# Substitutions in a nanobody modelled against a Nocardia NIPSNAP protein

The target was a NIPSNAP family protein from Nocardia, possibly a single domain of it.

Target sequence: MITCVVEYVIDARKIDAFERFASRWMELVERHGGTHHGYFLPAEGASDKALALFSFSSLAAYEEYRTHFGTDPDFVDADRIRDESGCVLRYERTFMRPLLPGGSR

Starting nanobody, numbered sequentially along the chain: QVQLQESGGGLVQAGGSLRLTCALSERTLNAYKLGWFRQPPGKEREFVASLYPLIGSTHYTDSVKGRFTISRDNAENTLYLQMNSLKTEDTAVYYCAARVIDPDSPRGPFDYWGQGTQVTVSS

Predicted structure:
Amino acid sequence: MITCVVEYVIDARKIDAFERFASRWMELVERHGGTHHGYFLPAEGASDKALALFSFSSLAAYEEYRTHFGTDPDFVDADRIRDESGCVLRYERTFMRPLLPGGSR
Amino acid sequence: QVQLQESGGGLVQAGGSLRLTCALSERTLNAYKLGWFRQPPGKEREFVASLYPLIGSTHYTDSVKGRFTISRDNAENTLYLQMNSLKTEDTAVYYCAARVIDPDSPRGPFDYWGQGTQVTVSS
């Protein structure tokens, strides 16, 4: 199992748009064979940082999921929310090996 | 990396038309989501139009629907914005933009922007 960690810098004034984007994105990951562990939004401290974590059985499974980004209309609509609002200023994606309570997979 | 250059801006009377052109370097347009943004005087930059080349999907902000058309020419590696029935509120600096379609790419933002071209609509 491999976990994709996405670190966002967001425009805090546009948090509502970011939440709409994130909600749609969680559904897309699940539809395409991933497990989404959630988005983590600012609560205290930095007002402009968010985190998303989702997992696939392998990097090959992740690459299959990627094939839908430009063609699934629901993906296009979710991506439109991000771009039209400008809620995401930048992001960085890292693949990590999960170590979870009771062991990793 | 992609470089973008806008052209075609200028002064036009209300009710008139103008076509903006954005030349992209090197890559095929199909690898990118494409768009136009504008910054009106004293305001933040706002979305105008977008195009997903692979499925031909387009979207427009409400204030330009029916008046503006986004399109592309892959042979010329060029993005267009046809602006008809122009209004004084369309006065802005217009920017073309490109983003890698893969929103989970290993580095971000993959937002590439031109320098902008001024559009001024006089009454």

All structures and effects on binding described here were computed, not measured.

## Mutant 1

I101F/R107S/G108Y, in CDR3, was predicted to bind more tightly than the starting nanobody and became the baseline. F101 kept isoleucine's contact with target F69 and also reached R66. Y108 lay against target Y91 and R93, where glycine had only grazed Y91, while S107 contributed little. The pose shifted, bringing binder Y32 onto target F69 and G70 but breaking the salt bridge from binder D102 to R66. Broader packing may have helped, though no substitution was tested alone.

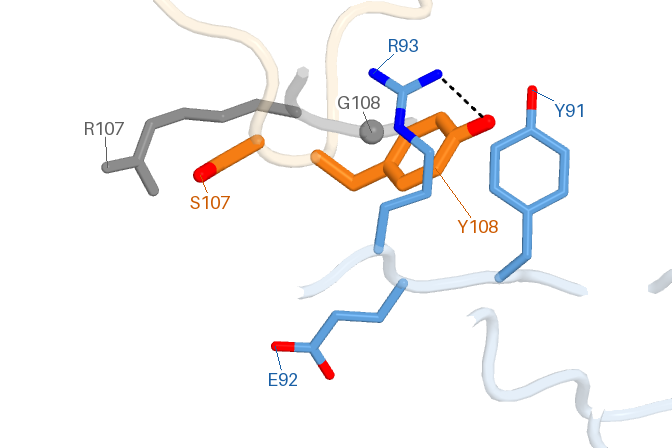
G108Y and R107S near target Y91, E92 and R93, with the old binder laid onto the new pose (old side chains gray, new ones orange, target residues blue). Each close-up shows one of several predicted models, with close polar atoms joined by dashes; the text follows the consensus of the predictions, so the two can differ.

## Mutant 2

With L54F/I55A/F101Y, the modelled interaction became much weaker. In the baseline, L54 and I55 of CDR2 both rested on target T71, and F101 on R66 and F69. The mutant could not be placed reliably, so any disruption of this largely nonpolar packing remained an inference.

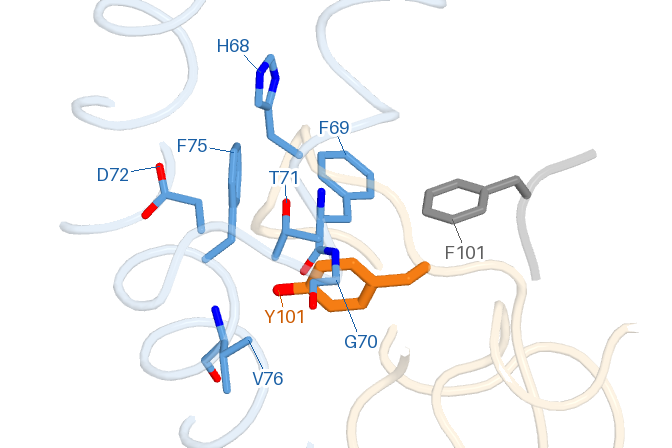
F101Y near target F69, G70 and T71, with the mutant laid onto the baseline pose.

## Mutant 3

L29R/R99K was predicted to bind far more tightly and was carried forward. Position 29 in CDR1 had no persistent target contact before or after. In CDR3, R99 had formed salt bridges with target D79 and D83 while sitting close to the like-charged R82; K99 did neither. Binder I55 gained contact with target V76. Relief of repulsion may have outweighed the lost bridges, but the contacts did not clearly explain so large a gain.

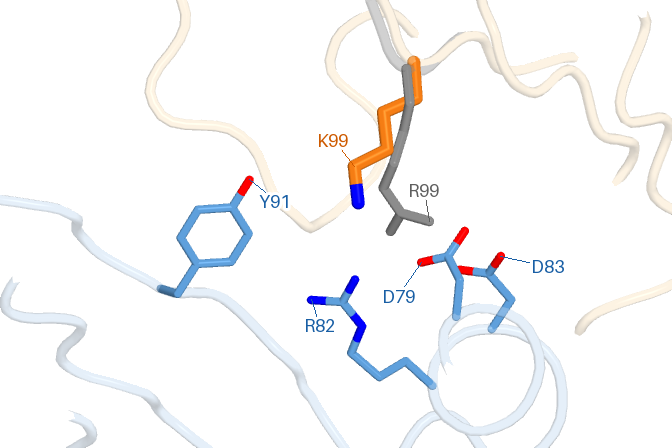
R99K with target D79, R82, D83 and Y91.

## Mutant 4

Y108L/F110Y left predicted binding about the same, and the baseline stood. In CDR3, L108 rested on target R90, whereas tyrosine had by now only brushed Y91. Y110 retained phenylalanine's packing on target D83 and added a hydrogen bond to it, with no net benefit to the pair.

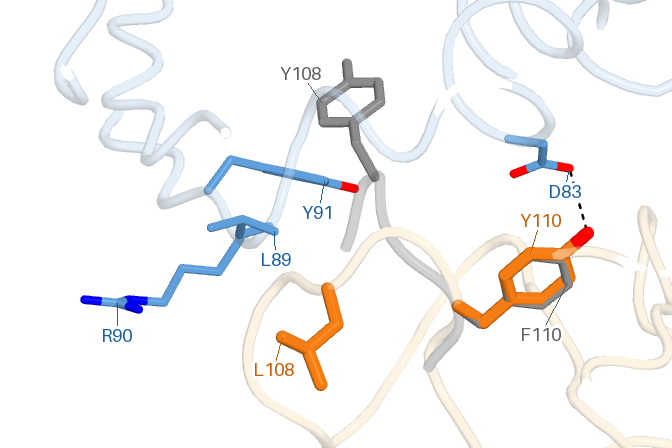
Y108L and F110Y near target D83, R90 and Y91, with the old binder laid onto the new pose.

## Mutant 5

The modelled interaction grew stronger with D102S/P106S, which became the baseline. In CDR3, D102 had scarcely reached target R66, but S102 made backbone hydrogen bonds to R66 and R93. S106, like the proline, touched the target only lightly. Binder D104 and S105 also gained backbone hydrogen bonds with R93, although framework F47 lost its packing on target D83, and binder Y52 on R80. The serines probably let the loop settle along the target's strand, helped perhaps by the removal of proline's backbone constraint.

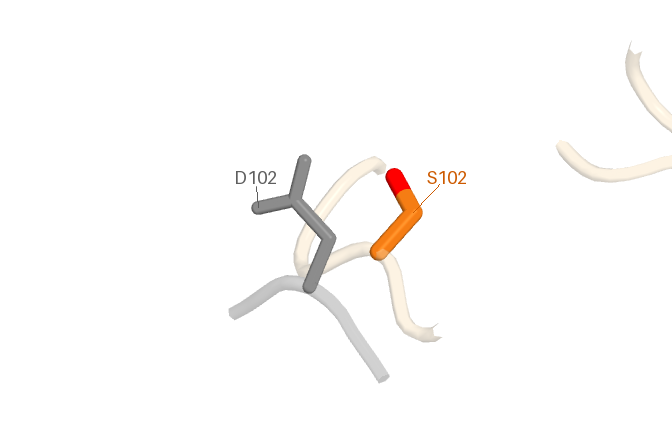
D102S, with no target residue close enough to be drawn.

## Mutant 6

Y52A/S106Q/P109L was predicted to bind more weakly and was set aside. In CDR2, A52 still touched target V76 but lacked tyrosine's hydrogen bond to D79. In CDR3, Q106 gained packing and a backbone hydrogen bond with target Y91, and L109 added Y91 to proline's contacts with R82 and V88. Binder K99 exchanged a hydrogen bond it had acquired with Y91 for a salt bridge to D79. The new contacts apparently could not offset the losses.

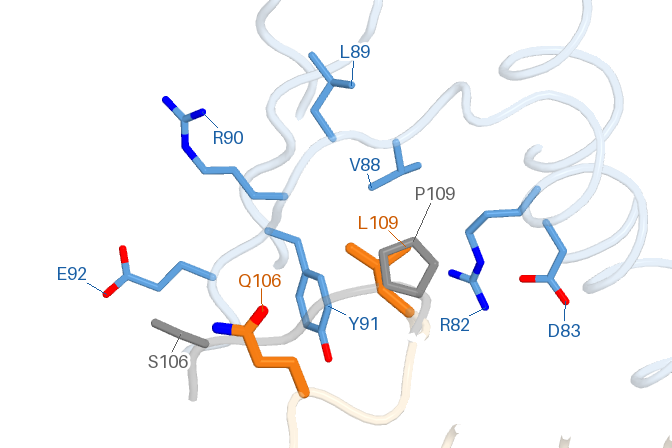
P109L and S106Q near target R82, V88 and Y91.

## Mutant 7

S102N/S105G/S106E made little difference to the modelled interaction and was not retained. Within CDR3, N102 kept the backbone hydrogen bond to target R93 but not to R66, and G105 lost serine's main-chain pairing with R93. E106 formed a salt bridge with target R90, which may have balanced these losses.

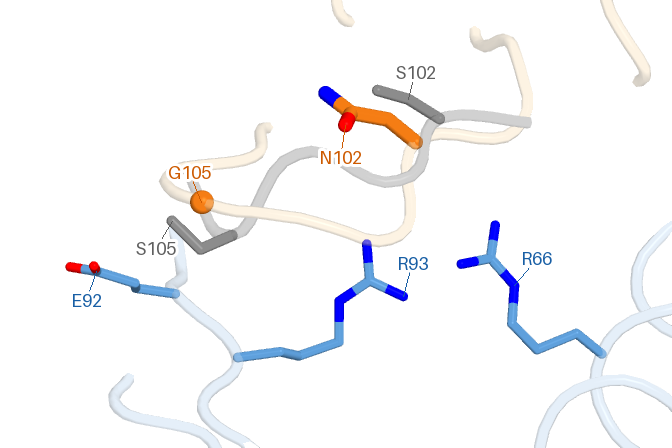
S102N and S105G near target R66, E92 and R93.

## Mutant 8

Predicted binding was far weaker for Y52L/L54T/P109N, and no dependable pose emerged. The substitutions removed the CDR2 hydroxyl that bonded to target D79 and put polar side chains where L54 had met target T71 and P109 had met R82 and V88. Their separate costs could not be resolved.

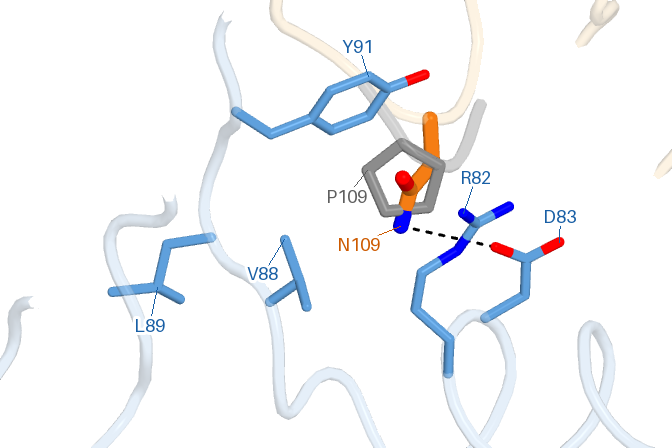
P109N near target R82, D83 and V88.

## Mutant 9

Y32F/S105K weakened the modelled interaction. In CDR1, F32 lay on target F69 and G70 just as tyrosine had. K105, however, lost the main-chain pairing with target R93, and binder S102 and D104 also lost their bonds to that residue. A positive charge beside this arginine may have unsettled CDR3, although the missing hydroxyl at 32 could also have mattered.

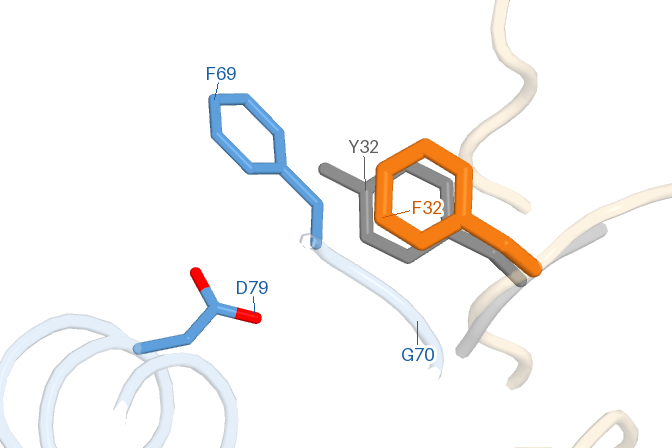
Y32F near target F69, G70 and D79.

## Mutant 10

K33R/S107D was predicted to bind much more weakly. In CDR1, R33 reproduced lysine's salt bridges with target D79 and D83 and its proximity to R82. D107 kept serine's main-chain pairing with target Y91 and added a salt bridge to R93. Binder residues 102, 104 and 105 all lost their backbone bonds to R93, suggesting that the new charge pair came at the expense of the loop's fit.

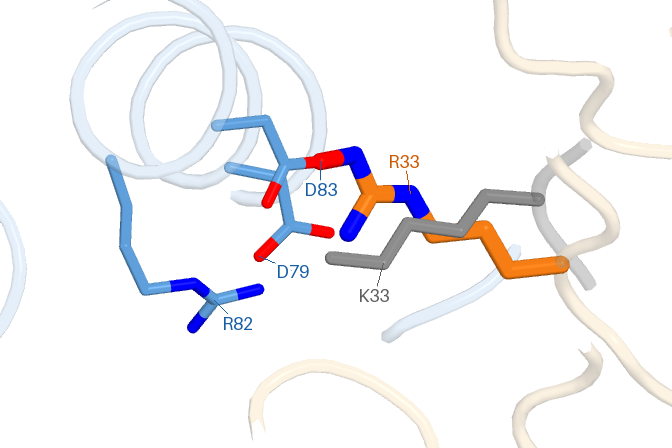
K33R with target D79, R82 and D83.

## Mutant 11

The modelled interaction got weaker with Y32K/Y108W. K32 gave up the aromatic packing on target F69 and G70 and placed a positive charge near R66. W108 extended tyrosine's contact with target R90 to L89, but the hydrogen bonds from binder K99 to Y91 and from S102 to R66 disappeared. Lost packing and repulsion at 32 offered a plausible explanation.

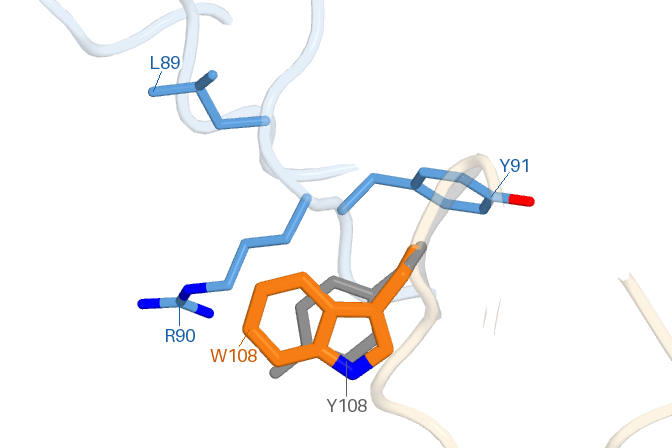
Y108W near target L89, R90 and Y91.

## Mutant 12

Y52K/P103W/Y108I was predicted to bind far more weakly, with no trustworthy pose. Lysine replaced the CDR2 ring that engaged target V76 and D79, tryptophan replaced a proline that merely grazed target R93, and isoleucine replaced the tyrosine on R90. Lost CDR2 contacts or crowding in CDR3 could have been responsible.

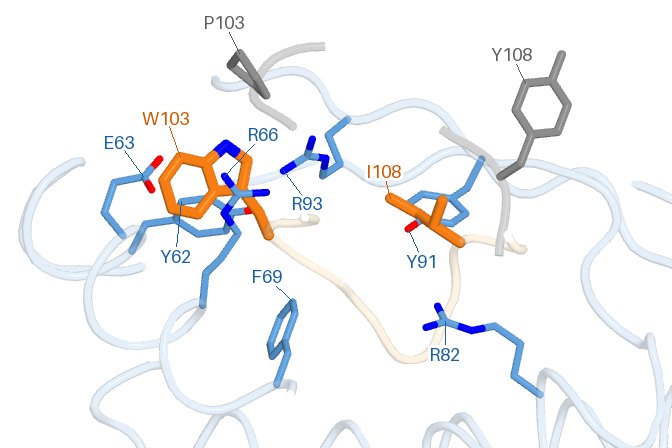
P103W and Y108I near target R66, Y91 and R93, with the mutant laid onto the baseline pose.

## Mutant 13

For S57Y/H59A, both in CDR2, predicted binding was weaker. Y57 packed against target V76, which serine had hardly reached. A59 stayed in contact with target R80 but could not make histidine's hydrogen bond to it, and that bond may have been worth more than the added packing.

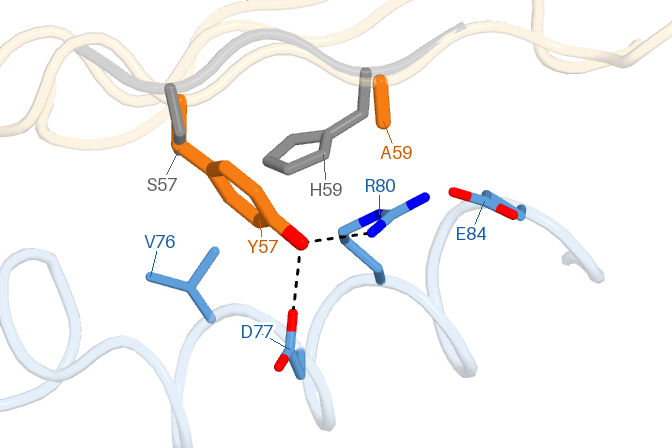
H59A and S57Y near target V76, R80 and E84.

## Mutant 14

Y32N/H59N/Y108W made the modelled interaction much weaker. N32 no longer held target F69 and G70. N59 still touched target R80 but hydrogen-bonded to the backbone of V76 instead, while W108 remained on R90. Backbone bonds from binder S102 and D104 were lost too, so the damage appeared to span all three CDRs.

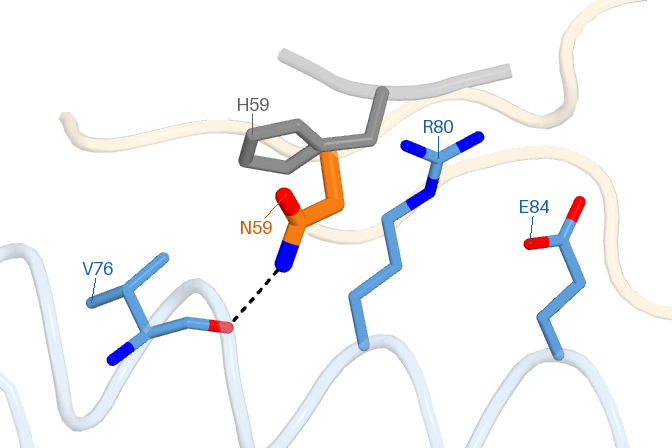
H59N near target V76, R80 and E84.

## Mutant 15

S105N/S107N was predicted to bind about as tightly as the baseline, which was kept. N107 preserved the main-chain pairing with target Y91. N105 packed on target R93 instead of pairing with it, and binder S102 lost its bond to R93. This part of CDR3 seemed to tolerate neutral polar replacements.

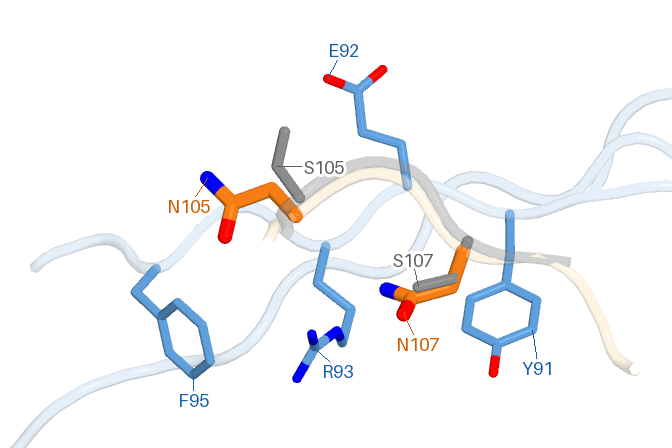
S107N and S105N near target Y91, E92 and R93.

## Mutant 16

The modelled interaction was essentially unchanged by F101I/S106P/Y108G, which restored three starting CDR3 residues and was not adopted. I101 lost phenylalanine's packing on target R66 and F69, P106 made no lasting contact, and the loop's backbone bonds to R93 vanished. G108 traded packing on target R90 for a backbone hydrogen bond to Y91. The contacts did not fully explain this tolerance, but neither aromatic ring appeared indispensable.

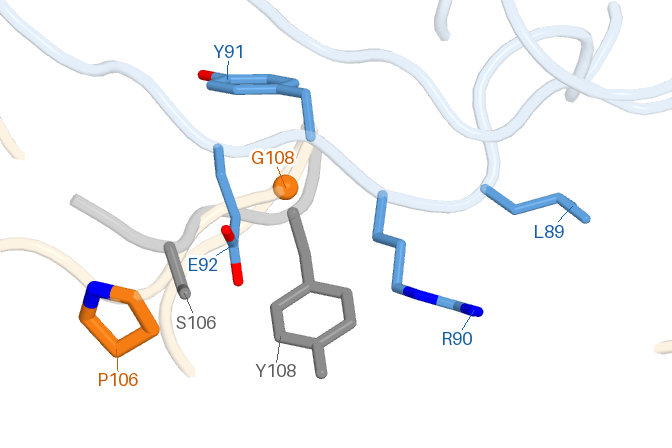
Y108G and S106P near target R90, Y91 and E92.

## Mutant 17

K33R/H59Y/S105D was predicted to bind more weakly. R33 maintained the salt bridges with target D79 and D83. Y59 packed on target V76 and R80 without histidine's hydrogen bond, and binder Y52 lost its bond to D79. D105 formed a salt bridge with target R93 while the loop's backbone bonds to it were lost, echoing mutant 10.

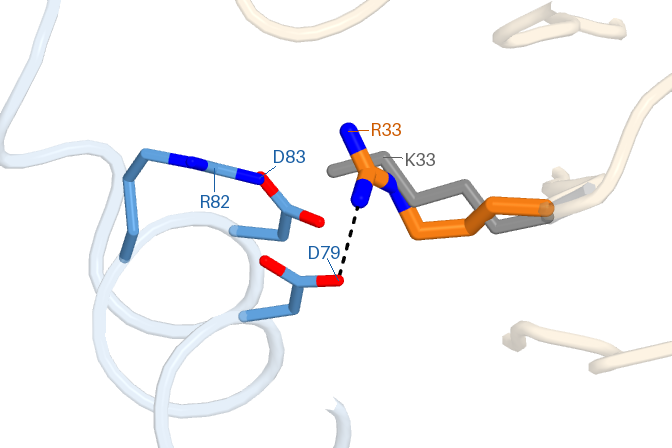
K33R beside target D79, R82 and D83.

## What the predictions favor

The best design was mutant 5, carrying L29R/R99K/I101F/D102S/P106S/R107S/G108Y. Its interface was modelled with confidence, and it was predicted to bind far more tightly than the starting nanobody.

Final sequence: QVQLQESGGGLVQAGGSLRLTCALSERTRNAYKLGWFRQPPGKEREFVASLYPLIGSTHYTDSVKGRFTISRDNAENTLYLQMNSLKTEDTAVYYCAAKVFSPDSSSYPFDYWGQGTQVTVSS

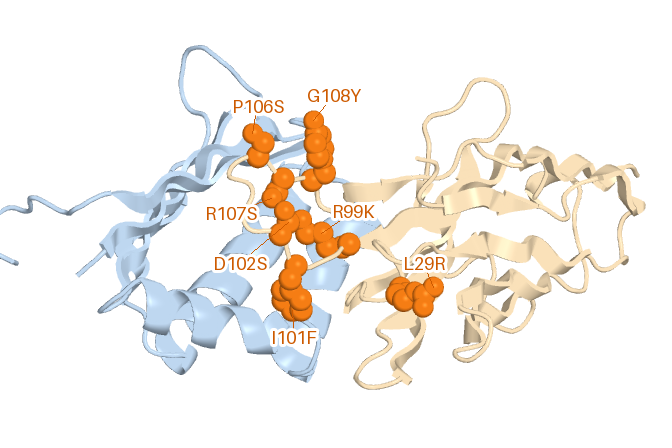
The final complex, with the target pale blue, the binder pale orange and side chains that differ from the start as orange spheres.

Because substitutions always came in groups, preferences at individual positions remain inferences. Against the target's helices and adjoining loop, the predictions favored aromatic Y32 on F69 and G70, lysine at 33 between D79 and D83, and aliphatic L54 and I55 on T71. They also favored rings able to pack and hydrogen-bond, with Y52 meeting V76 and D79, and H59 meeting R80. Every mutant that altered one of these binder positions, or P109 on target R82 and V88, fared worse. Binder F47 and F110 added packing on target E84 and D83, and framework E44 paired with R13.

Along the target strand bearing Y91 and R93, the predictions favored backbone hydrogen bonding from CDR3, with small or neutral polar side chains at 102, 105 and 107, and lysine at 99 reaching Y91. Positions 106 and 108 were more permissive. They disfavored charge at 105 or 107, arginine at 33, and non-aromatic residues at 32 or 52. Above all, an added salt bridge or a larger side chain was no assurance of tighter predicted binding when it displaced existing hydrogen bonds.